# Mutating a nanobody against a molybdopterin converting factor subunit

The target is the small subunit of molybdopterin converting factor from Actinomycetes.

Target sequence: MAEPGPVSGPRVVVVTLRYYAAARAAAGVDSEKVELPAPATVADALAVGVHRHGDVLERVLRRCSYLLGEVAVHTAATAVTDGDAIDVLPPFAGG

Starting nanobody, numbered sequentially along its chain: DVQLVESGGGLVQPGGSLRLSCAASESISSIYYLAWYRQGPGEQRELVAVIFKLGLTLYADSVKGRFTISRDNAKNMVYLLMSNLRPEDTAVYYCNRGRLSPWGQGTQVTVSS

Here is the predicted structure of the unmutated complex.
């Protein structure tokens, strides 16, 4: 079943991608859960999103910023833990 | 089934350059995510760089400005051009298509004077 190995901790993490504005339009959903083998990063979660929703989402991601919890993500290599939420935030258009 | 084989590692002096290659057994043109990871001595595997199907790239902060990931769909190759190498870049480097694929053997990069 699970591979115990020398590392204790969850073998799989589940994170939530939350899509806003153009990213929500591109994904076709407000949010979705992503299951990832540990250890995982913001980039790994985004990759699952792009796999699911295709080229339209990738194009939107070029201009997005991200929050992990309520903290700005400075690098896509930032680690995620089970239960984390990632906000996918395209830039707002000025009036 | 796409198999990915890493190569191009070696011993290099600090400040040097290497290009790692990842050869795919089948077409990668429809693969949305290809990435390089590395694992240093006694460390967990960490993401280094990712390239998406349409060319979006993301990098770990520790390698931004020094490493460049690229893909050549015609040759079924992913590359990691590493410049200005530092001792802390010493690791086994792995190529993977999403984290659900089995890991290959990797290619060792050693940065030492």
């Amino acid at each position: 079943m699970a591979e115990p190995g020398p590392v204790s901790g969850p073998r799989v993490v589940v994170v939530t991608l939350r899509y806003y504005a153009a990213a929500r339009a591109a994904a076709g959903v407000d949010s979705e859960k992503v299951e990832l083998p540990a250890p995982a990063t913001v980039a790994d979660a985004l990759a699952v999103g792009v796999h699911r929703h295709g080229d339209v989402l990738e194009r939107v991601l070029r201009r997005c910023s991200y929050l992990l919890g309520e903290v700005a993500v400075h690098t896509a290599a930032t680690a995620v833990t089970d239960g984390d939420a990632i906000d996918v935030l395209p830039p707002f258009a000025g009036g | 089934d796409v198999q990915l084989v890493e190569s191009g590692g070696g011993l290099v002096q600090p400040g040097g350059s290497l290009r790692l290659s990842c050869a795919a057994s089948e077409s990668i043109s429809s693969i949305y995510y290809l990435a390089w990871y590395r694992q240093g001595p006694g460390e967990q595997r960490e993401l280094v760089a990712v390239i998406f199907k349409l060319g979006l790239t993301l990098y770990a902060d520790s390698v931004k400005g020094r490493f460049t990931i690229s893909r050549d769909n015609a040759k079924n190759m992913v590359y990691l051009l590493m410049s200005n190498l530092r001792p802390e870049d010493t690791a086994v480097y792995y190529c993977n298509r999403g984290r659900l694929s089995p890991w290959g053997q990797g290619t060792q990069v050693t940065v030492s004077s």

Every structure and outcome described here is a computed prediction, and none comes from an experiment.

## Step 1: Tyr33→Ser

Q: Would you call Tyr33→Ser, in the binder's CDR1, a gain or a loss for binding?

A: A large predicted gain. Tyr33 hydrogen-bonds to target Asp44 and rests against Ala47, whereas serine only grazes Ala47. Elsewhere, binder Gln44 now reaches target Pro39 and binder Leu58 reaches target Ala43, while binder Leu100 leaves target Pro37. Removing the bulky ring may let the nanobody settle into a better fit. This variant becomes the baseline.

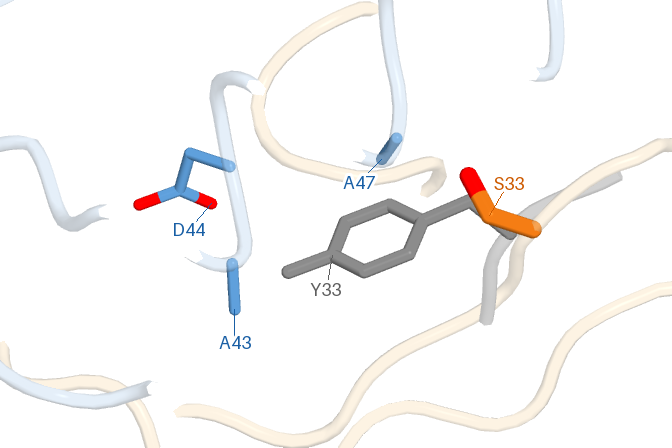
Tyr33→Ser beside target Ala43, Asp44 and Ala47, with the old side chain gray, the new one orange and target residues blue. In every panel, a dashed line is a polar contact in that particular model; the text goes by what most predictions agree on, which may be fewer bonds.

## Step 2: Tyr32→Lys

Q: How is binding affected by Tyr32→Lys, next door in CDR1?

A: Negatively, by prediction. Tyrosine lies against target Val50, His51 and Gly54. Lysine keeps the first two and adds a hydrogen bond to the His51 backbone, but loses Gly54. A flexible chain probably covers this patch less well than a flat ring. Tyr32 stays.

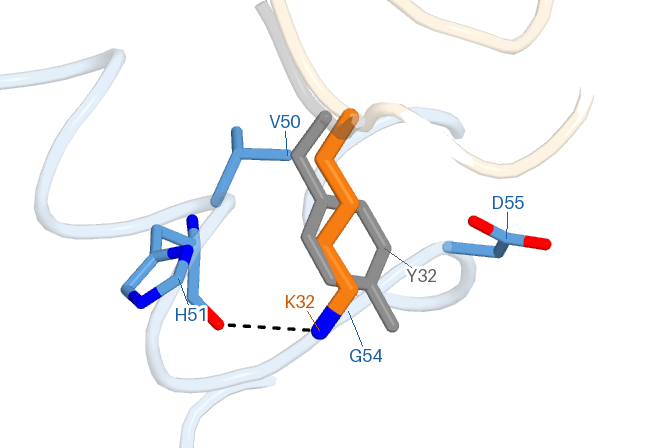
Tyr32→Lys with target Val50, His51, Gly54 and Asp55.

## Step 3: Gly98→Glu

Q: Does the CDR3 variant Gly98→Glu bind less well than the baseline?

A: No, it is predicted to bind about as well. Neither residue holds a steady contact with the target, so the added charge seems to matter little. The baseline keeps glycine.

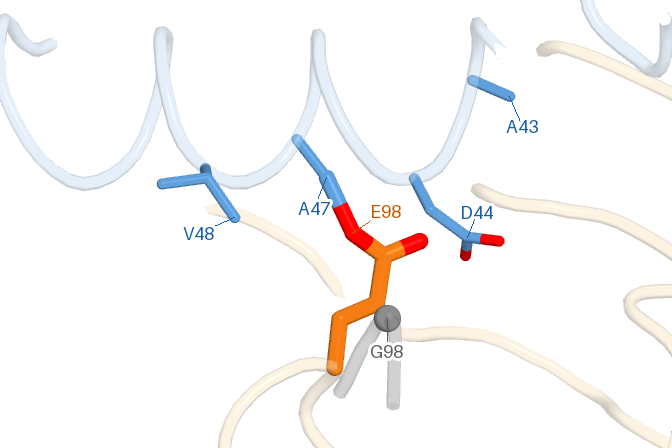
Gly98→Glu with target Ala43, Asp44, Ala47 and Val48.

## Step 4: Leu54→Phe

Q: In brief, what is the effect of Leu54→Phe, in CDR2, on binding?

A: Strongly negative, as modelled. Leu54 nestles against target Asp55, Glu58 and Arg59, and its backbone hydrogen-bonds to Glu58 and Arg62. With phenylalanine, the nanobody cannot be placed reliably, so there are no new contacts to examine. The larger, rigid ring may not fit here. Leucine remains.

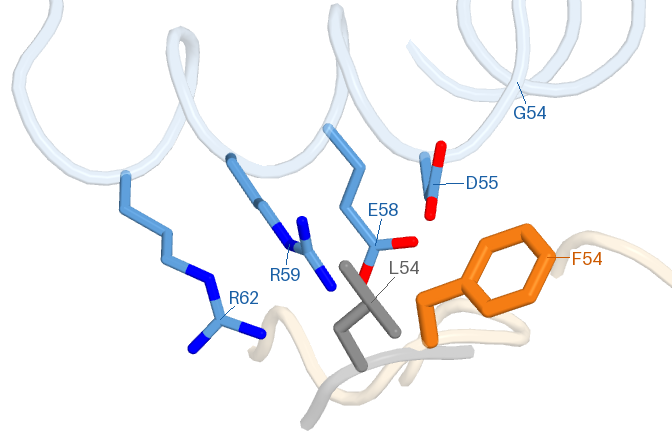
Leu54→Phe with target Asp55, Glu58, Arg59 and Arg62.

## Step 5: Tyr32→Ile

Q: Verdict on Tyr32→Ile, back in CDR1?

A: Predicted to be highly detrimental. Like lysine, isoleucine touches target Val50 and His51 but misses Gly54. Packing also disappears between binder Gln44, Lys53 and Arg99 and target Pro39, Asp55 and Pro37, respectively. Tyrosine's reach may help seat the wider interface, and it stays.

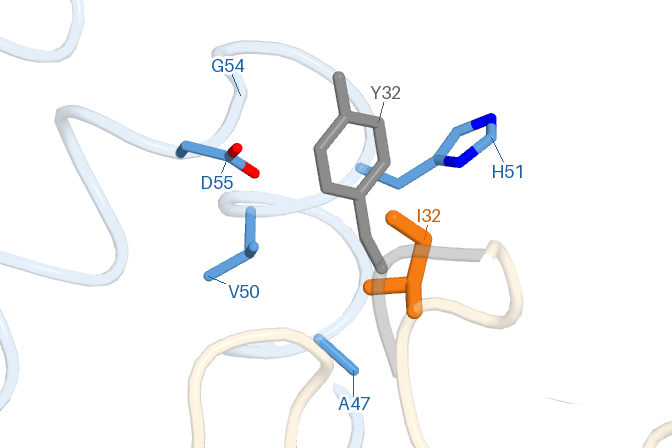
Tyr32→Ile with target Val50, His51, Gly54 and Asp55.

## Step 6: Phe52→Tyr

Q: In your view, is Phe52→Tyr, in CDR2, a gain or a loss?

A: A large computed loss. Phe52 sits against target Leu46, Ala47, Val50 and Glu58. Tyrosine gains a hydrogen bond to the target's Ala43 backbone but gives up Leu46. Binder Leu58 also parts from target Ala43, and binder Asp61 loses its backbone hydrogen bond to target Thr75. Accommodating a hydroxyl in this mostly nonpolar spot probably disturbs its surroundings. The mutation is dropped.

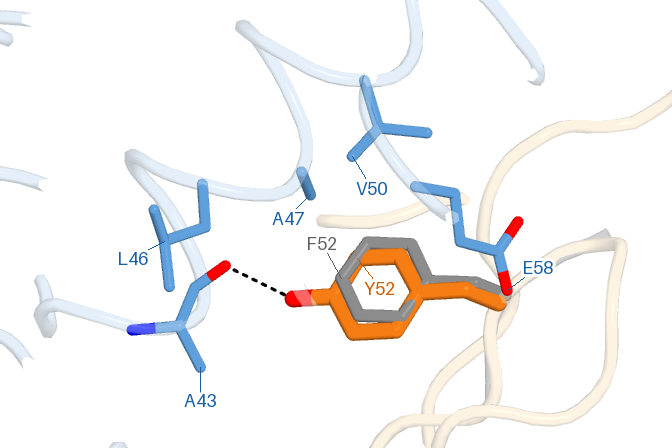
Phe52→Tyr with target Ala43, Leu46, Ala47, Val50 and Glu58.

## Step 7: Leu56→Gln

Q: How does Leu56→Gln, also in CDR2, affect binding?

A: Very negatively, the prediction says. Leu56 hydrogen-bonds through its backbone to target Glu58 and leans on Glu58, Leu61 and Arg62. The glutamine variant yields no trustworthy arrangement of the complex, so any explanation is tentative. A polar amide may be a poor partner for target Leu61 and the carbon stems of its charged neighbours. Leu56 is kept.

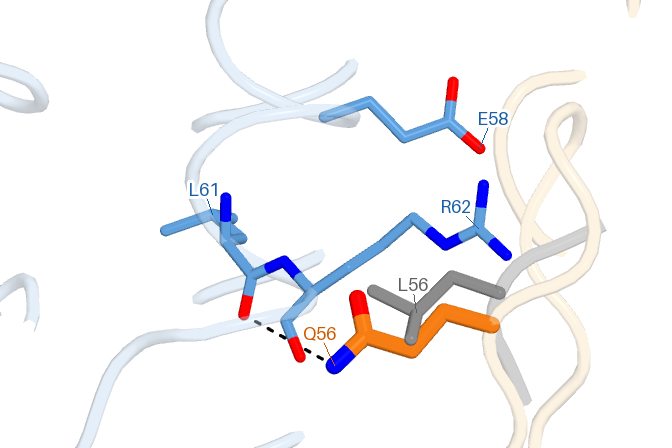
Leu56→Gln with target Glu58, Leu61 and Arg62.

## Step 8: Val50→Met

Q: With Val50→Met in its CDR2, does the nanobody bind less well than the baseline?

A: No, it is predicted to bind better. The binder's valine hardly reaches target Ala43, while methionine lies against both Ala43 and Ala47. Alanines leave room on a helix surface, and a longer, pliable nonpolar chain plausibly fills it. That appears to outweigh losing the backbone hydrogen bond from binder Asp61 to target Thr75. Met50 joins Ser33 in the baseline.

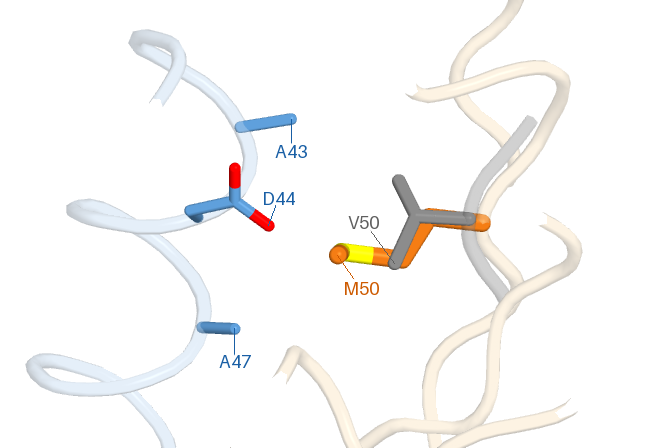
Binder Val50→Met with target Ala43, Asp44 and Ala47.

## Step 9: Leu58→Asp

Q: Briefly, what does Leu58→Asp, in CDR2, do for binding?

A: Its expected effect is strongly negative. Leucine contacts target Ala43 and Ala76. Aspartate keeps Ala76 and hydrogen-bonds to its backbone but loses Ala43, while binder Leu47 picks up target Thr41. The new contacts probably cannot repay the cost of taking a charge out of water and placing it beside alanines. Leu58 remains.

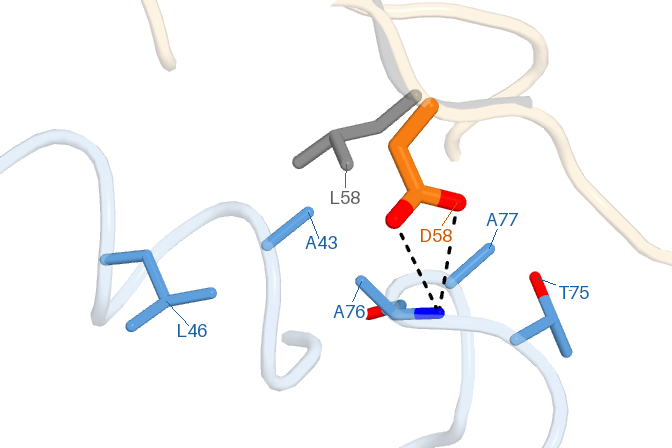
Leu58→Asp with target Ala43, Leu46, Thr75, Ala76 and Ala77.

## Step 10: Arg99→Asn

Q: Your verdict on Arg99→Asn, in CDR3?

A: Beneficial, as computed. Arginine touches target Pro37 and Asp44, forms a salt bridge with Asp44 and hydrogen-bonds to the Pro39 backbone. Asparagine gives up the salt bridge but still touches Asp44, and bonds to the backbones of both prolines. Binder Asp61 also regains its backbone bond to target Thr75. A compact amide may match this stretch of backbone better than a long charged chain. Asn99 enters the baseline.

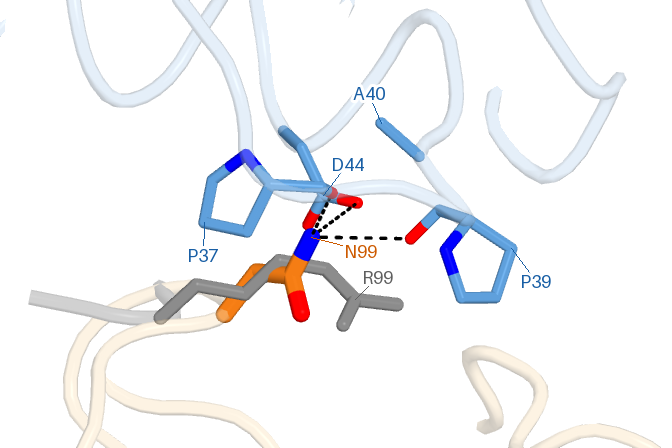
Arg99→Asn with target Pro37, Pro39, Ala40 and Asp44.

## Step 11: Asn99→Glu

Q: Would you say Asn99→Glu, at the same position, is a gain or a loss?

A: A predicted loss. Glutamate touches target Pro37 but makes neither of asparagine's hydrogen bonds, and the bond from binder Asp61 to target Thr75 goes too. A carboxylate has no hydrogen to donate to backbone carbonyls, and here it sits close to target Asp44, which likely repels it. Asn99 stays.

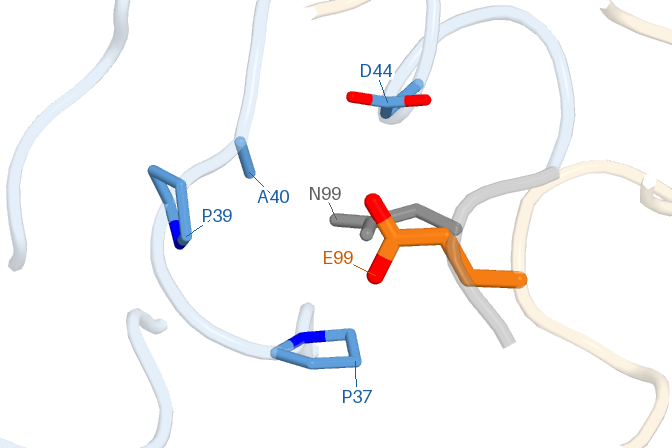
Asn99→Glu with target Pro37, Pro39, Ala40 and Asp44.

## Step 12: Ser33→Trp

Q: How is binding affected by Ser33→Trp, in CDR1?

A: Very negatively, as modelled. Tryptophan presses on target Ala47, which serine only brushes, but binder Asn99 loses its hold on target Pro37, Pro39 and Asp44. As with the original tyrosine, a large ring may prop the surfaces apart. Serine is retained.

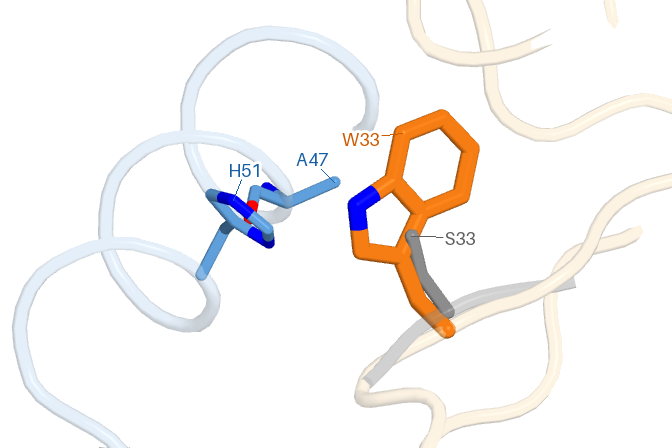
Ser33→Trp with target Ala47 and His51.

## Step 13: Tyr59→Phe

Q: Does the CDR2 variant Tyr59→Phe bind less well than the baseline?

A: No, predicted binding is about the same. Both residues hydrogen-bond to target Thr75 through their backbone, which presumably makes the side-chain hydroxyl dispensable. The baseline keeps tyrosine.

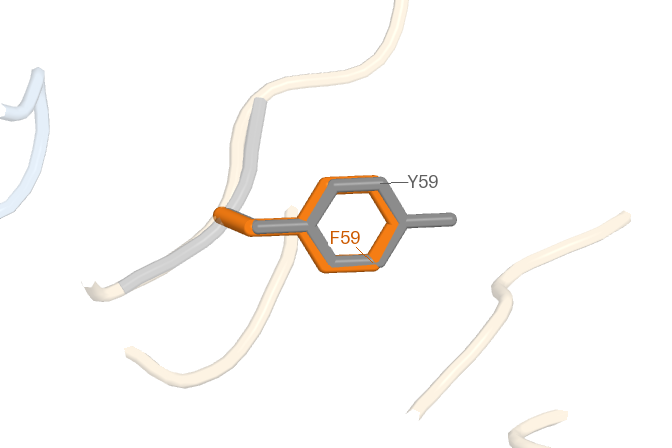
Tyr59→Phe, with no target residue near enough to be drawn.

## Step 14: Phe52→Leu

Q: What is the predicted effect of Phe52→Leu, in CDR2, on binding?

A: Neutral. Leucine keeps target Glu58 but loses the ring's contacts with Leu46, Ala47 and Val50. The contacts do not explain why this costs so little. Taken with the tyrosine result, it suggests that staying nonpolar and within the available space matters more than being aromatic. Phe52 remains.

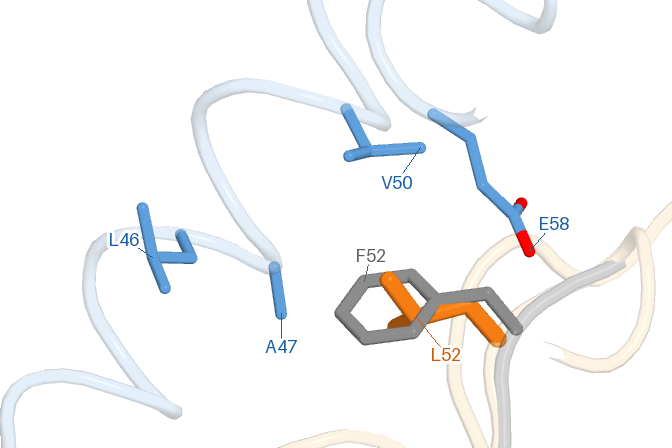
Phe52→Leu with target Leu46, Ala47, Val50 and Glu58.

## Step 15: Gly98→Thr

Q: Verdict on Gly98→Thr, in CDR3?

A: Neutral, by prediction. In this baseline glycine just skims target Asp44, while threonine rests on target Ala47. As with glutamate, adding a side chain brings no evident benefit or harm. Glycine stays.

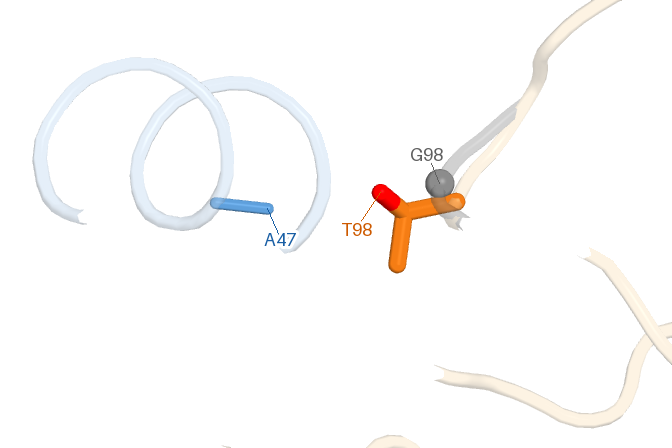
Gly98→Thr with target Ala47.

## Step 16: Lys53→Gly

Q: Would you expect Lys53→Gly, in CDR2, to be a gain or a loss?

A: A large modelled loss. Lysine lies against target Asp55 and forms a salt bridge with it. Glycine loses both interactions and keeps only the backbone hydrogen bond to target Glu58. The missing charge pair is a likely cause, and glycine may also loosen the loop. Lys53 is kept.

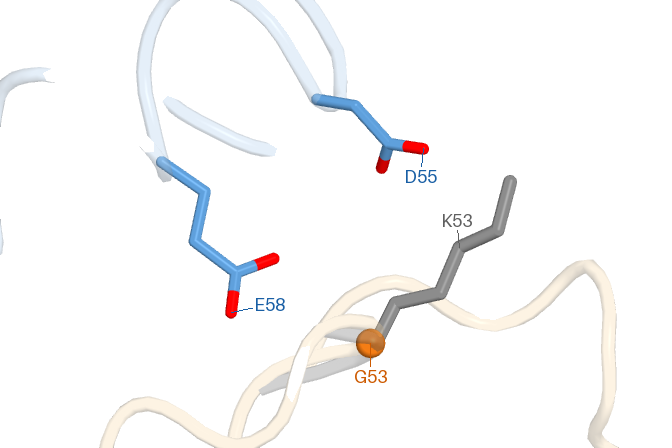
Lys53→Gly with target Asp55 and Glu58.

## Step 17: Ser33→Leu

Q: How does binding respond to Ser33→Leu, in CDR1?

A: Very negatively, as computed. Leucine makes fuller contact with target Ala47 than serine does, but binder Phe52 comes away from target Leu46. Tyrosine, tryptophan and leucine all fare far worse than serine here, which points to bulk as the problem. The baseline is unchanged.

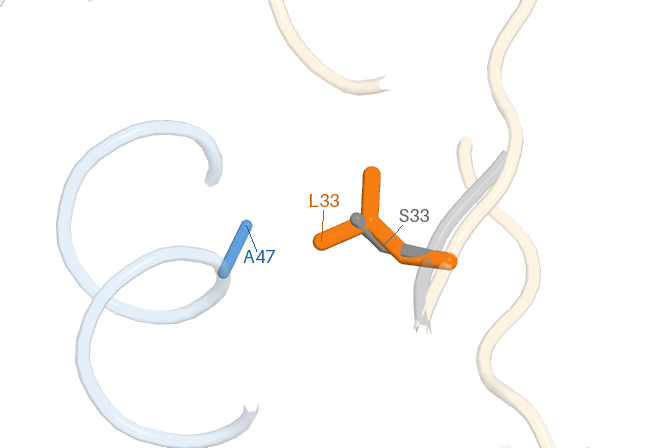
Ser33→Leu with target Ala47.

## The resulting design

The best design carries Tyr33→Ser, Val50→Met and Arg99→Asn. It is predicted to bind far better than the starting nanobody, and its interface is modelled with confidence.

Final sequence: DVQLVESGGGLVQPGGSLRLSCAASESISSIYSLAWYRQGPGEQRELVAMIFKLGLTLYADSVKGRFTISRDNAKNMVYLLMSNLRPEDTAVYYCNRGNLSPWGQGTQVTVSS

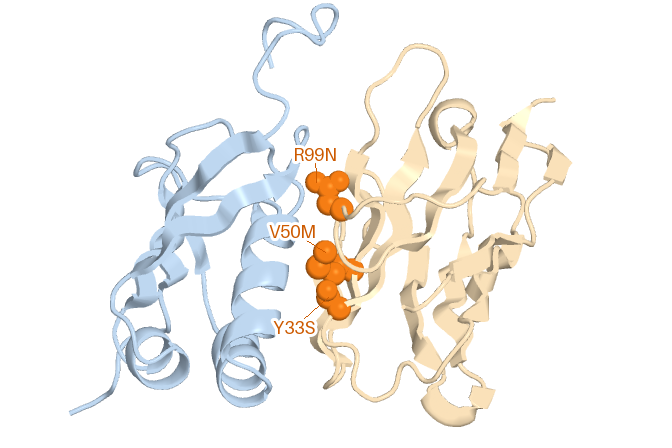
The whole final complex, with the target pale blue, the binder pale orange and the side chains that differ from the start as orange spheres.

## What this target wants from a binder

The predictions favor an interface carried largely by CDR2, against the target's helical surface from Ala43 to Arg62. They favor nonpolar side chains of suitable size there: methionine at binder position 50, phenylalanine or leucine at 52, and leucine at 54, 56 and 58. Binder Lys53 supplies a positive partner for target Asp55, while the loop's backbone hydrogen-bonds to target Glu58 and Arg62.

In CDR1, they favor tyrosine's broad ring at 32 and a small residue, serine, at 33. In CDR3, they favor asparagine at 99, a neutral hydrogen-bond donor for the target backbone at Pro37 and Pro39. Binder positions 59 and 98 tolerate the mutations tried.

The predictions disfavor bulk at binder position 33, lysine or isoleucine at 32, a larger ring in place of Leu54, and removal of the Lys53 side chain. They also disfavor a negative charge at 99 and polar or charged replacements at 52, 56 and 58. At 32, 52 and 58, variants that gain a hydrogen bond while giving up packing are all predicted to bind less well.